# Minibinder mutations against the putative transcriptional regulator AlpA

The binder covered a mostly helical surface of AlpA, a putative DNA-binding transcriptional regulator from Promicromonosporaceae. This surface combined a hydrophobic patch with acidic residues along its rim. All structures and binding effects here were computational estimates, with no experimental test behind them.

Target sequence: MTVQSIGAQPGRTVPVLLTPEEVADMLRIPVRSLYVQRSAGRPTPPGVKIGRHLRYRLTDVEAWLDEQFGSAA

Starting binder: SEARRIFQLMALKIVLRRFKKSGDKKELKAQVDLLFKMMGLSPEKRKEIIKEVMKLKKKKEIAKKLIEKASKEMGFTEEEIKEAEEILQ

Modelled complex:
């Protein structure tokens, strides 16, 4: 097992930080509803705090979405 | 919006990756229905797409049909279409 290679990324995937407004738009809900659902512990994409700002990693949104498709089958 | 397009491309790629791995047409049918429901299509339009997809036998033909239908709804760029097509390489 060799050391991980820096700069040799697969394809075009790059981590992206999304705002709550962008995630709410993705889900087609008002951003206030996203905040309410998150605080209530309902299934929404997980977020991270960077300083005072809530952000969503694109990869985490993708993992959450994958779970939704897995449940549909 | 750009956020919605990104989200729906992620959804399309998830469906394609899952189908590449499993080849399970029953799972595919349910996942295609959810995919286009998330795009806002009526139940009637989703049933039409499912019928068109389920007629096809080869994974690459199925993938191309799904990408075609999703791109018609979302307006994916040529690069985004190529990303989705590469999944079944």
């Amino acid at each position: 097992m060799t050391v991980q290679s820096i700069g040799a990324q697969p394809g075009r995937t790059v981590p992206v930080l999304l705002t709550p407004e962008e995630v709410a738009d993705m889900l087609r809900i008002p951003v206030r509803s996203l905040y309410v659902q998150r605080s209530a512990g309902r299934p929404t994409p997980p977020g991270v705090k960077i300083g005072r700002h809530l952000r969503y990693r694109l990869t985490d949104v993708e993992a959450w979405l994958d779970e939704q498709f897995g449940s549909a089958a | 919006s750009e956020a919605r397009r990104i989200f729906q491309l992620m959804a399309l790629k998830i469906v394609l990756r899952r189908f590449k791995k499993s080849g399970d047409k029953k799972e595919l049918k349910a996942q295609v229905d959810l995919l286009f429901k998330m795009m806002g299509l009526s139940p009637e339009k989703r049933k039409e797409i499912i019928k068109e997809v389920m007629k096809l036998k080869k994974k690459k033909e199925i993938a191309k049909k799904l990408i075609e239908k999703a791109s018609k709804e979302m307006g994916f760029t040529e690069e985004e279409i190529k990303e989705a097509e590469e999944i079944l390489q």

Binder helix 1 lay across the patch, from target M26 and L27 to L65 and F69, while helix 2 also leaned on F69. Each mutant was built from and compared with the template, the best design up to that point. All mutations were in the binder.

## E83R

E83, in helix 5, only grazed target R12. Applied to the template, E83R was predicted to strongly disfavor binding. The mutant had no reliable docked position. Placing a positive charge near R12 may have caused repulsion, though so faint a contact hardly explained the size of the effect.

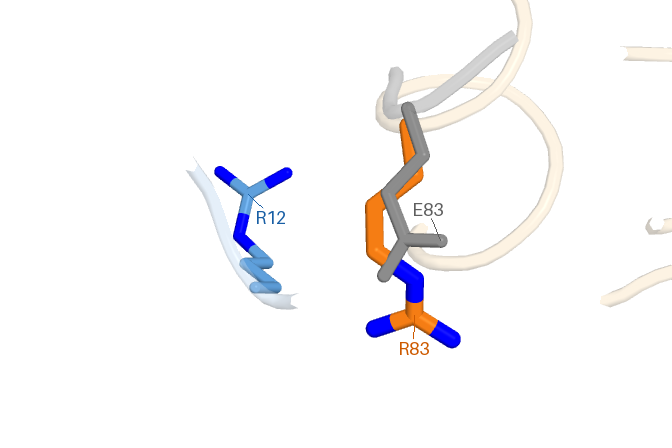
E83R overlaid on the template's pose near target R12, with the old side chain gray, the new one orange and target residues blue. In every panel, a dashed line is a polar contact in that particular model; the discussion ignores those that don't recur across predictions.

## V15M

V15, in helix 1, rested against target F69. Under V15M, modeled binding was much worse. No dependable complex emerged, perhaps because the longer methionine did not fit where a compact valine had.

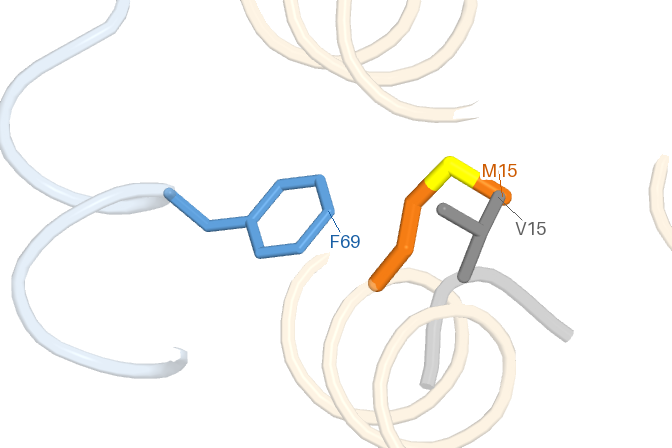
V15M beside target F69.

## L34I and E86F

L34, in helix 2, touched target F69 and A72, while E86, in helix 5, had no lasting target contact. With L34I and E86F made, the binder was expected to bind far worse, and its placement became uncertain. Isoleucine's branching near the backbone could have disturbed packing, but the mutations' effects could not be separated.

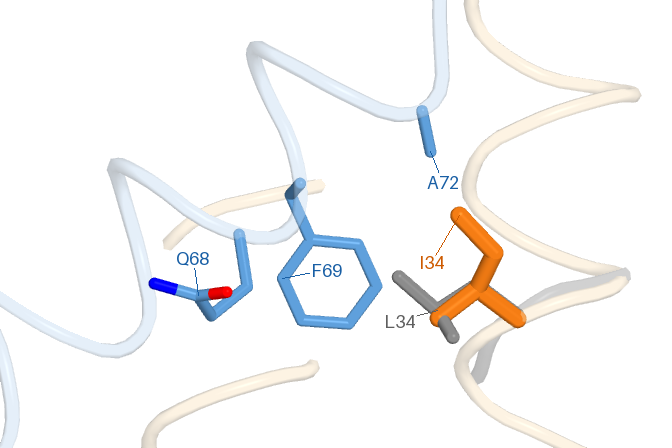
L34I overlaid on the template's pose, with target Q68, F69 and A72.

## L35H

L35, in helix 2, lay against target F69. Applied to the template, L35H favored binding in the prediction. Histidine kept that contact, and its flat ring may have suited the aromatic neighbor better than leucine did. This mutant became the template.

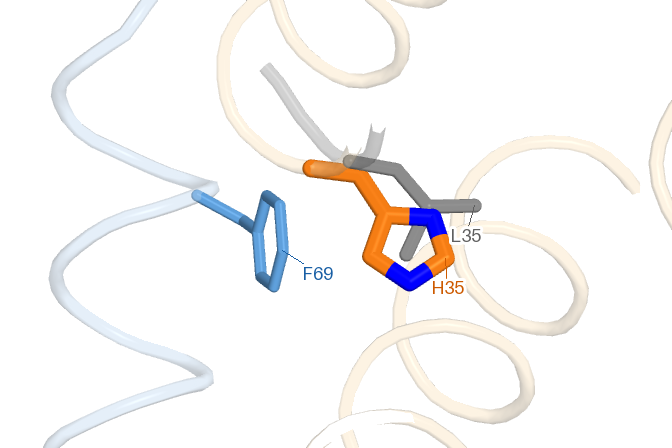
L35H beside target F69.

## F7R

F7, in helix 1, nestled among target M26, L27, V61 and L65. Under F7R, predicted binding fell sharply, and the model found no convincing arrangement. Burying a charged group among these nonpolar side chains was probably costly.

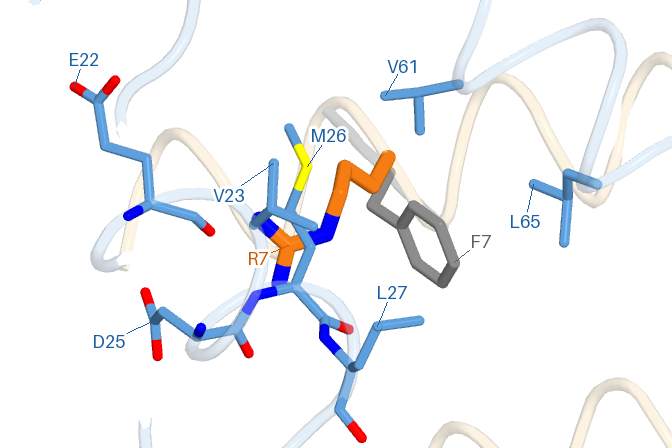
F7R overlaid on the template's pose, with target residues including M26, L27, V61 and L65.

## Q31W

Q31, in helix 2, touched target F69 and hydrogen-bonded to its backbone. With Q31W made, the binder was expected to bind much more weakly. The complex could not be modeled with confidence, possibly because the rigid, bulky tryptophan crowded the site.

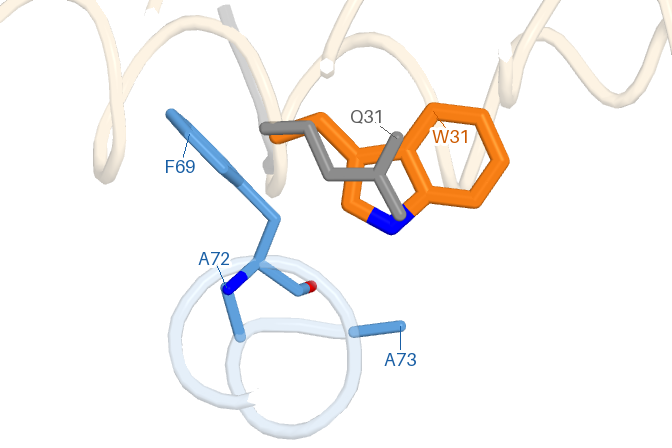
Q31W overlaid on the template's pose, with target F69, A72 and A73.

## E2T and V15A

In helix 1, E2 brushed target M1, T2 and V3, and V15 met target F69. Applied together, E2T and V15A were computed to heavily disfavor binding, leaving no trustworthy pose. Alanine may have been too small to reach F69, although E2T could also have contributed.

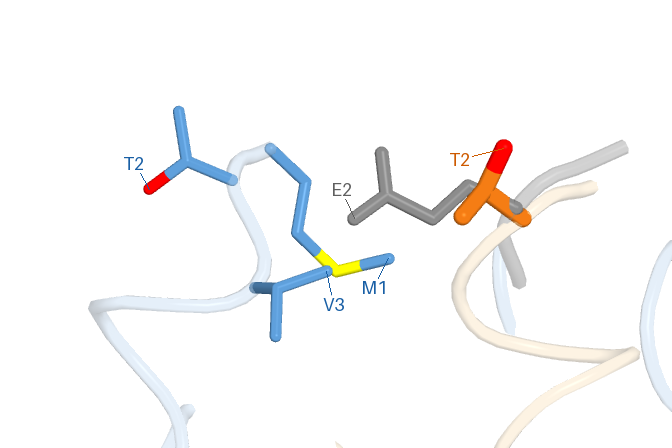
E2T overlaid on the template's pose, with target M1, T2 and V3.

## E27K and H35F

In helix 2, E27 touched target A73 and H35 touched target F69. Under E27K and H35F, predicted binding was better. Both contacts persisted, while binder R4 stopped packing against target D25. Phenylalanine plausibly offered F69 a more hydrophobic ring, and lysine may have suited the acidic surface, but neither was tested alone. Both were carried into the new template.

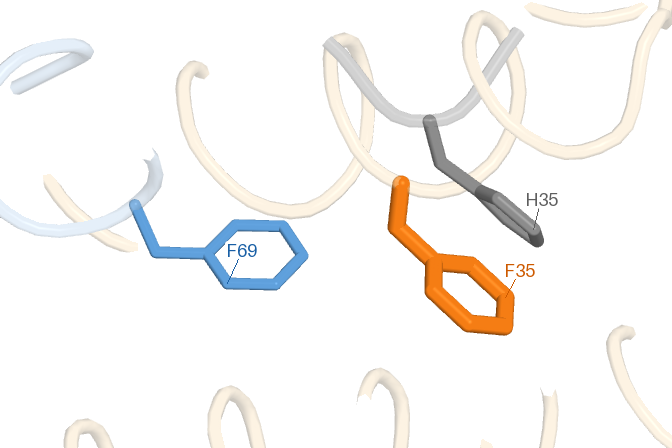
H35F beside target F69.

## R4Q and A30P

R4, in helix 1, hydrogen-bonded to the target M26 backbone and touched M26 and the like-charged R28. A30, in helix 2, touched target A72. With R4Q and A30P made, the binder was expected to bind about equally well. Q4 instead hydrogen-bonded to the side chain and backbone of target D25, and P30 added contact with target A73. Neither was kept.

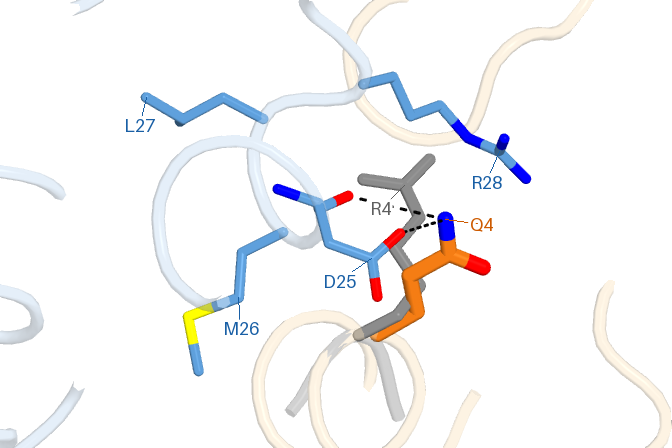
R4Q with target D25, M26, L27 and R28.

## F35V

F35 sat against target F69. Applied to the template, F35V was predicted to disfavor binding by a wide margin. Valine still reached F69, so contact alone was evidently insufficient. Together with the leucine and histidine results, this suggested a preference for a broad, flat side chain.

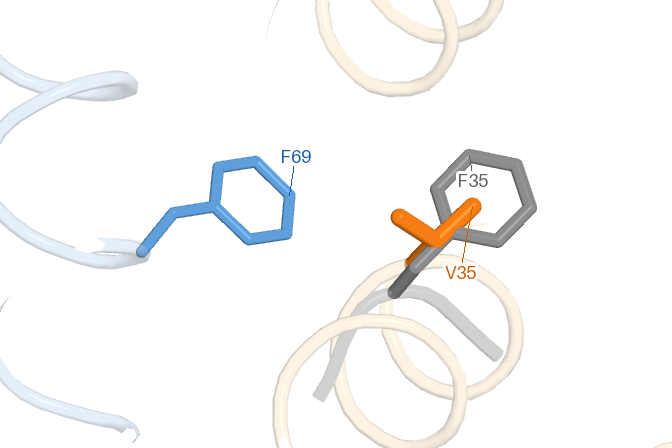
F35V beside target F69.

## I6H and F7N

In helix 1, I6 lay against target V14, and F7 against target M26, L27 and L65. Under I6H and F7N, computed binding was far worse, with no well-defined docking. Both put polar groups against nonpolar ones. The result agreed with F7R, but could not be assigned to position 7 alone.

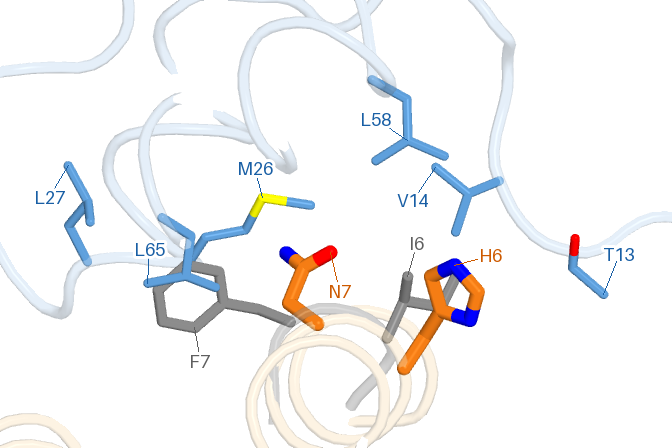
I6H and F7N overlaid on the template's pose, with target residues including V14, M26, L27 and L65.

## Q31M

Q31 still touched target F69 and hydrogen-bonded to its backbone. With Q31M made, the binder was predicted to bind about as well. Methionine lost the hydrogen bond but kept the packing, which suggested that tryptophan's problem had been its shape or size. The template retained glutamine.

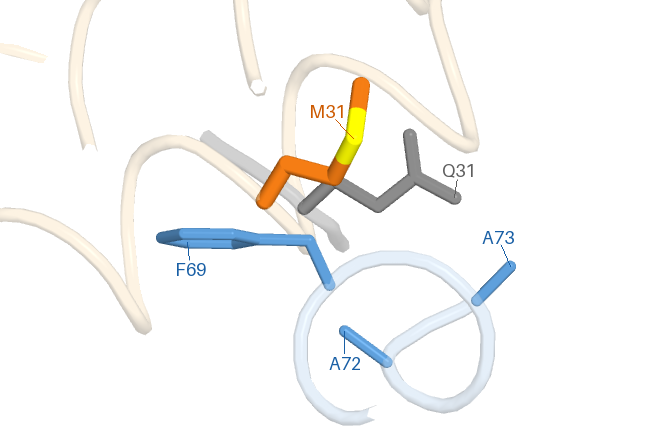
Q31M with target F69, A72 and A73.

## Q31M and V32I

Q31 bonded to target F69, whereas its helix 2 neighbor V32 had no persistent target contact. Applied together, Q31M and V32I were roughly binding-neutral in the model. M31 again lay against F69, and I32 stayed off the interface, where an extra methyl group presumably mattered little.

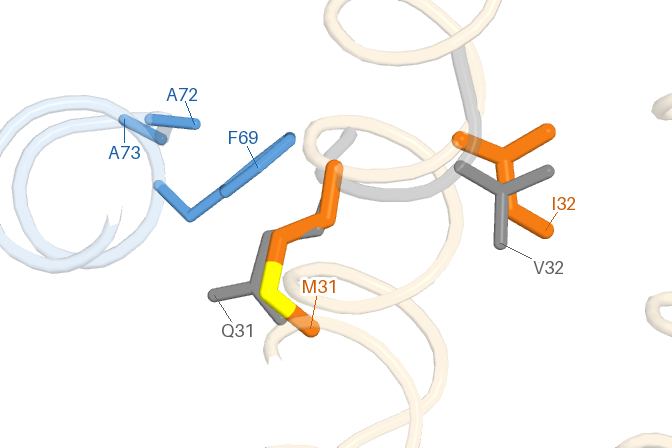
Q31M and V32I with target F69, A72 and A73.

## R4Q

R4 bonded to the target M26 backbone, close to the positive R28. Under R4Q alone, predicted binding was essentially unaffected. Glutamine hydrogen-bonded to target D25 and touched R28. The new bonds and relief of charge repulsion may simply have offset the lost M26 contacts.

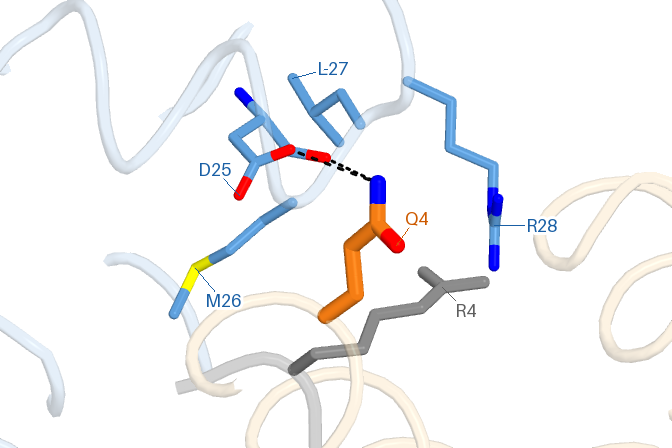
R4Q with target D25, M26, L27 and R28.

## A30P

A30 touched target A72. With only A30P made, the binder was expected to bind about equally well. Proline reached both A72 and A73. It often disrupts helices, but was perhaps tolerated because it sat early in helix 2.

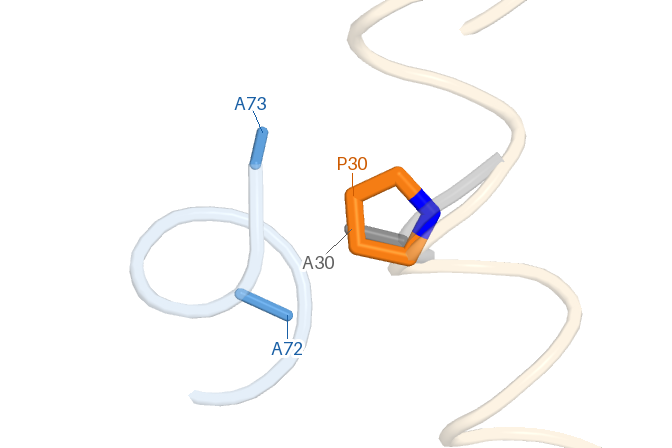
A30P with target A72 and A73.

## A30P and Q31M

A30 met target A72, and Q31 bonded to target F69. Applied jointly, A30P and Q31M were predicted to be about binding-neutral. Both new residues kept the old partners and added target A73, though M31 lacked the hydrogen bond. Extra contact at this edge apparently added little.

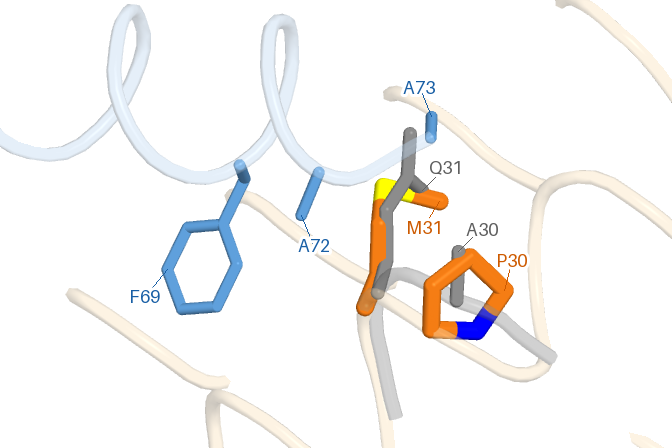
A30P and Q31M with target F69, A72 and A73.

## K45R

K45, in helix 3, made no stable target contact. Under K45R, modeled binding was practically unchanged. Arginine preserved the charge and likewise stayed clear of the target, which probably explained the result.

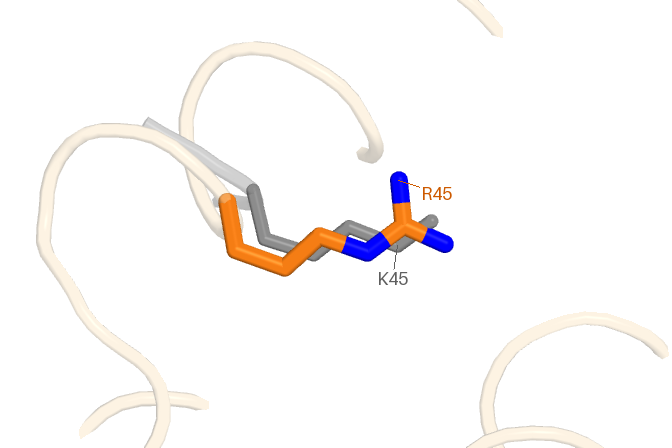
K45R, with no target residue near enough to be drawn.

## K27M and L34I

K27 touched target A73, and L34 touched target Q68 and F69. With K27M and L34I made, the binder was expected to bind far worse. M27 lost A73, I34 kept only F69, and binder A30 lost target A72, suggesting that helix 2 had loosened its hold. Both mutants containing L34I fared badly, which made it suspect without isolating it.

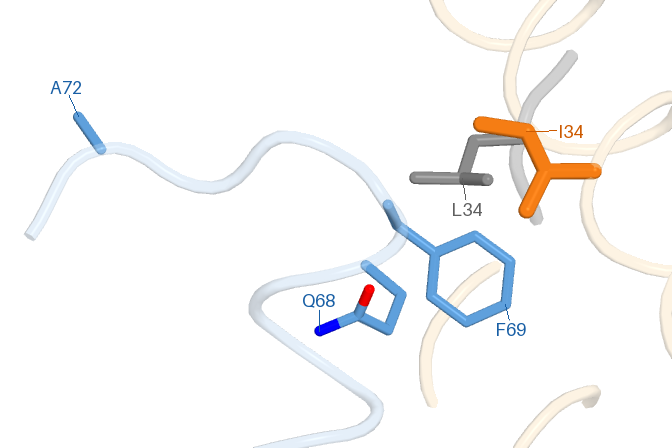
L34I with target Q68, F69 and A72.

## A30M and M39F

In helix 2, A30 touched target A72 and M39 skimmed target R28. Applied together, A30M and M39F strongly disfavored predicted binding. M30 added target A73, F39 only brushed target M26 and R28, and binder R4 no longer packed against R28. These small shifts did not clearly explain the drop or show which mutation caused it.

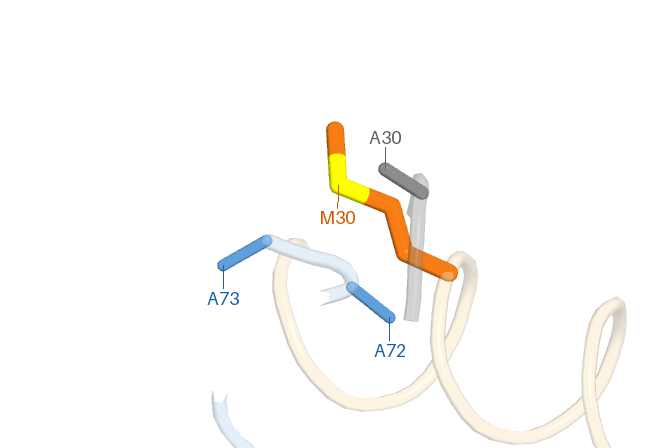
A30M with target A72 and A73.

## What the target wanted from a binder

The best design carried E27K and L35F, the latter reached through histidine. It was predicted to bind far better than the start, with a confidently modeled interface.

Final binder: SEARRIFQLMALKIVLRRFKKSGDKKKLKAQVDLFFKMMGLSPEKRKEIIKEVMKLKKKKEIAKKLIEKASKEMGFTEEEIKEAEEILQ

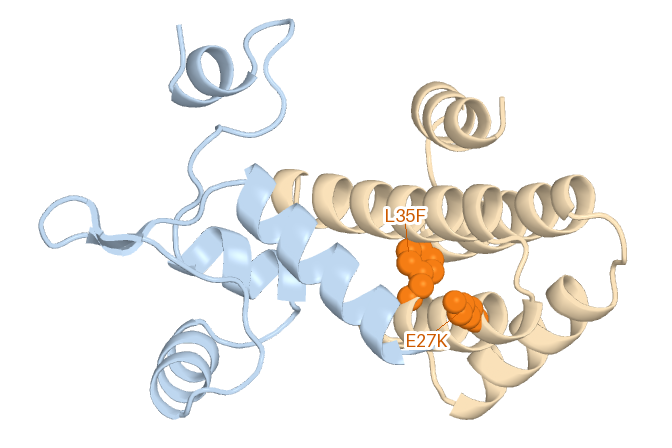
The whole final complex, with the target pale blue, the binder pale orange and the side chains that differ from the start as orange spheres.

The predictions favored a close hydrophobic fit at two places. One was binder F7, against target M26, L27 and L65. The other was target F69, surrounded by binder A11, I14, V15, Q31, L34 and F35. There, the models preferred an aromatic ring at 35, a compact valine at 15 and a slender, flexible glutamine or methionine at 31. Leucine remained the safer choice at 34, and lysine at 27 was supported only in combination.

Binder M10 and M38 added nonpolar packing, while R17 and R18 formed salt bridges with target E62 and D66, respectively. These were never mutated, so their importance was inferred from contacts alone.

Glutamine at 4, proline at 30, isoleucine at 32 and arginine at 45 were tolerated without predicted gain. The predictions argued against arginine at 7 or 83, methionine at 15, tryptophan at 31 and valine at 35. Overall, they favored side chains shaped to the hydrophobic patch over added contacts at its edge.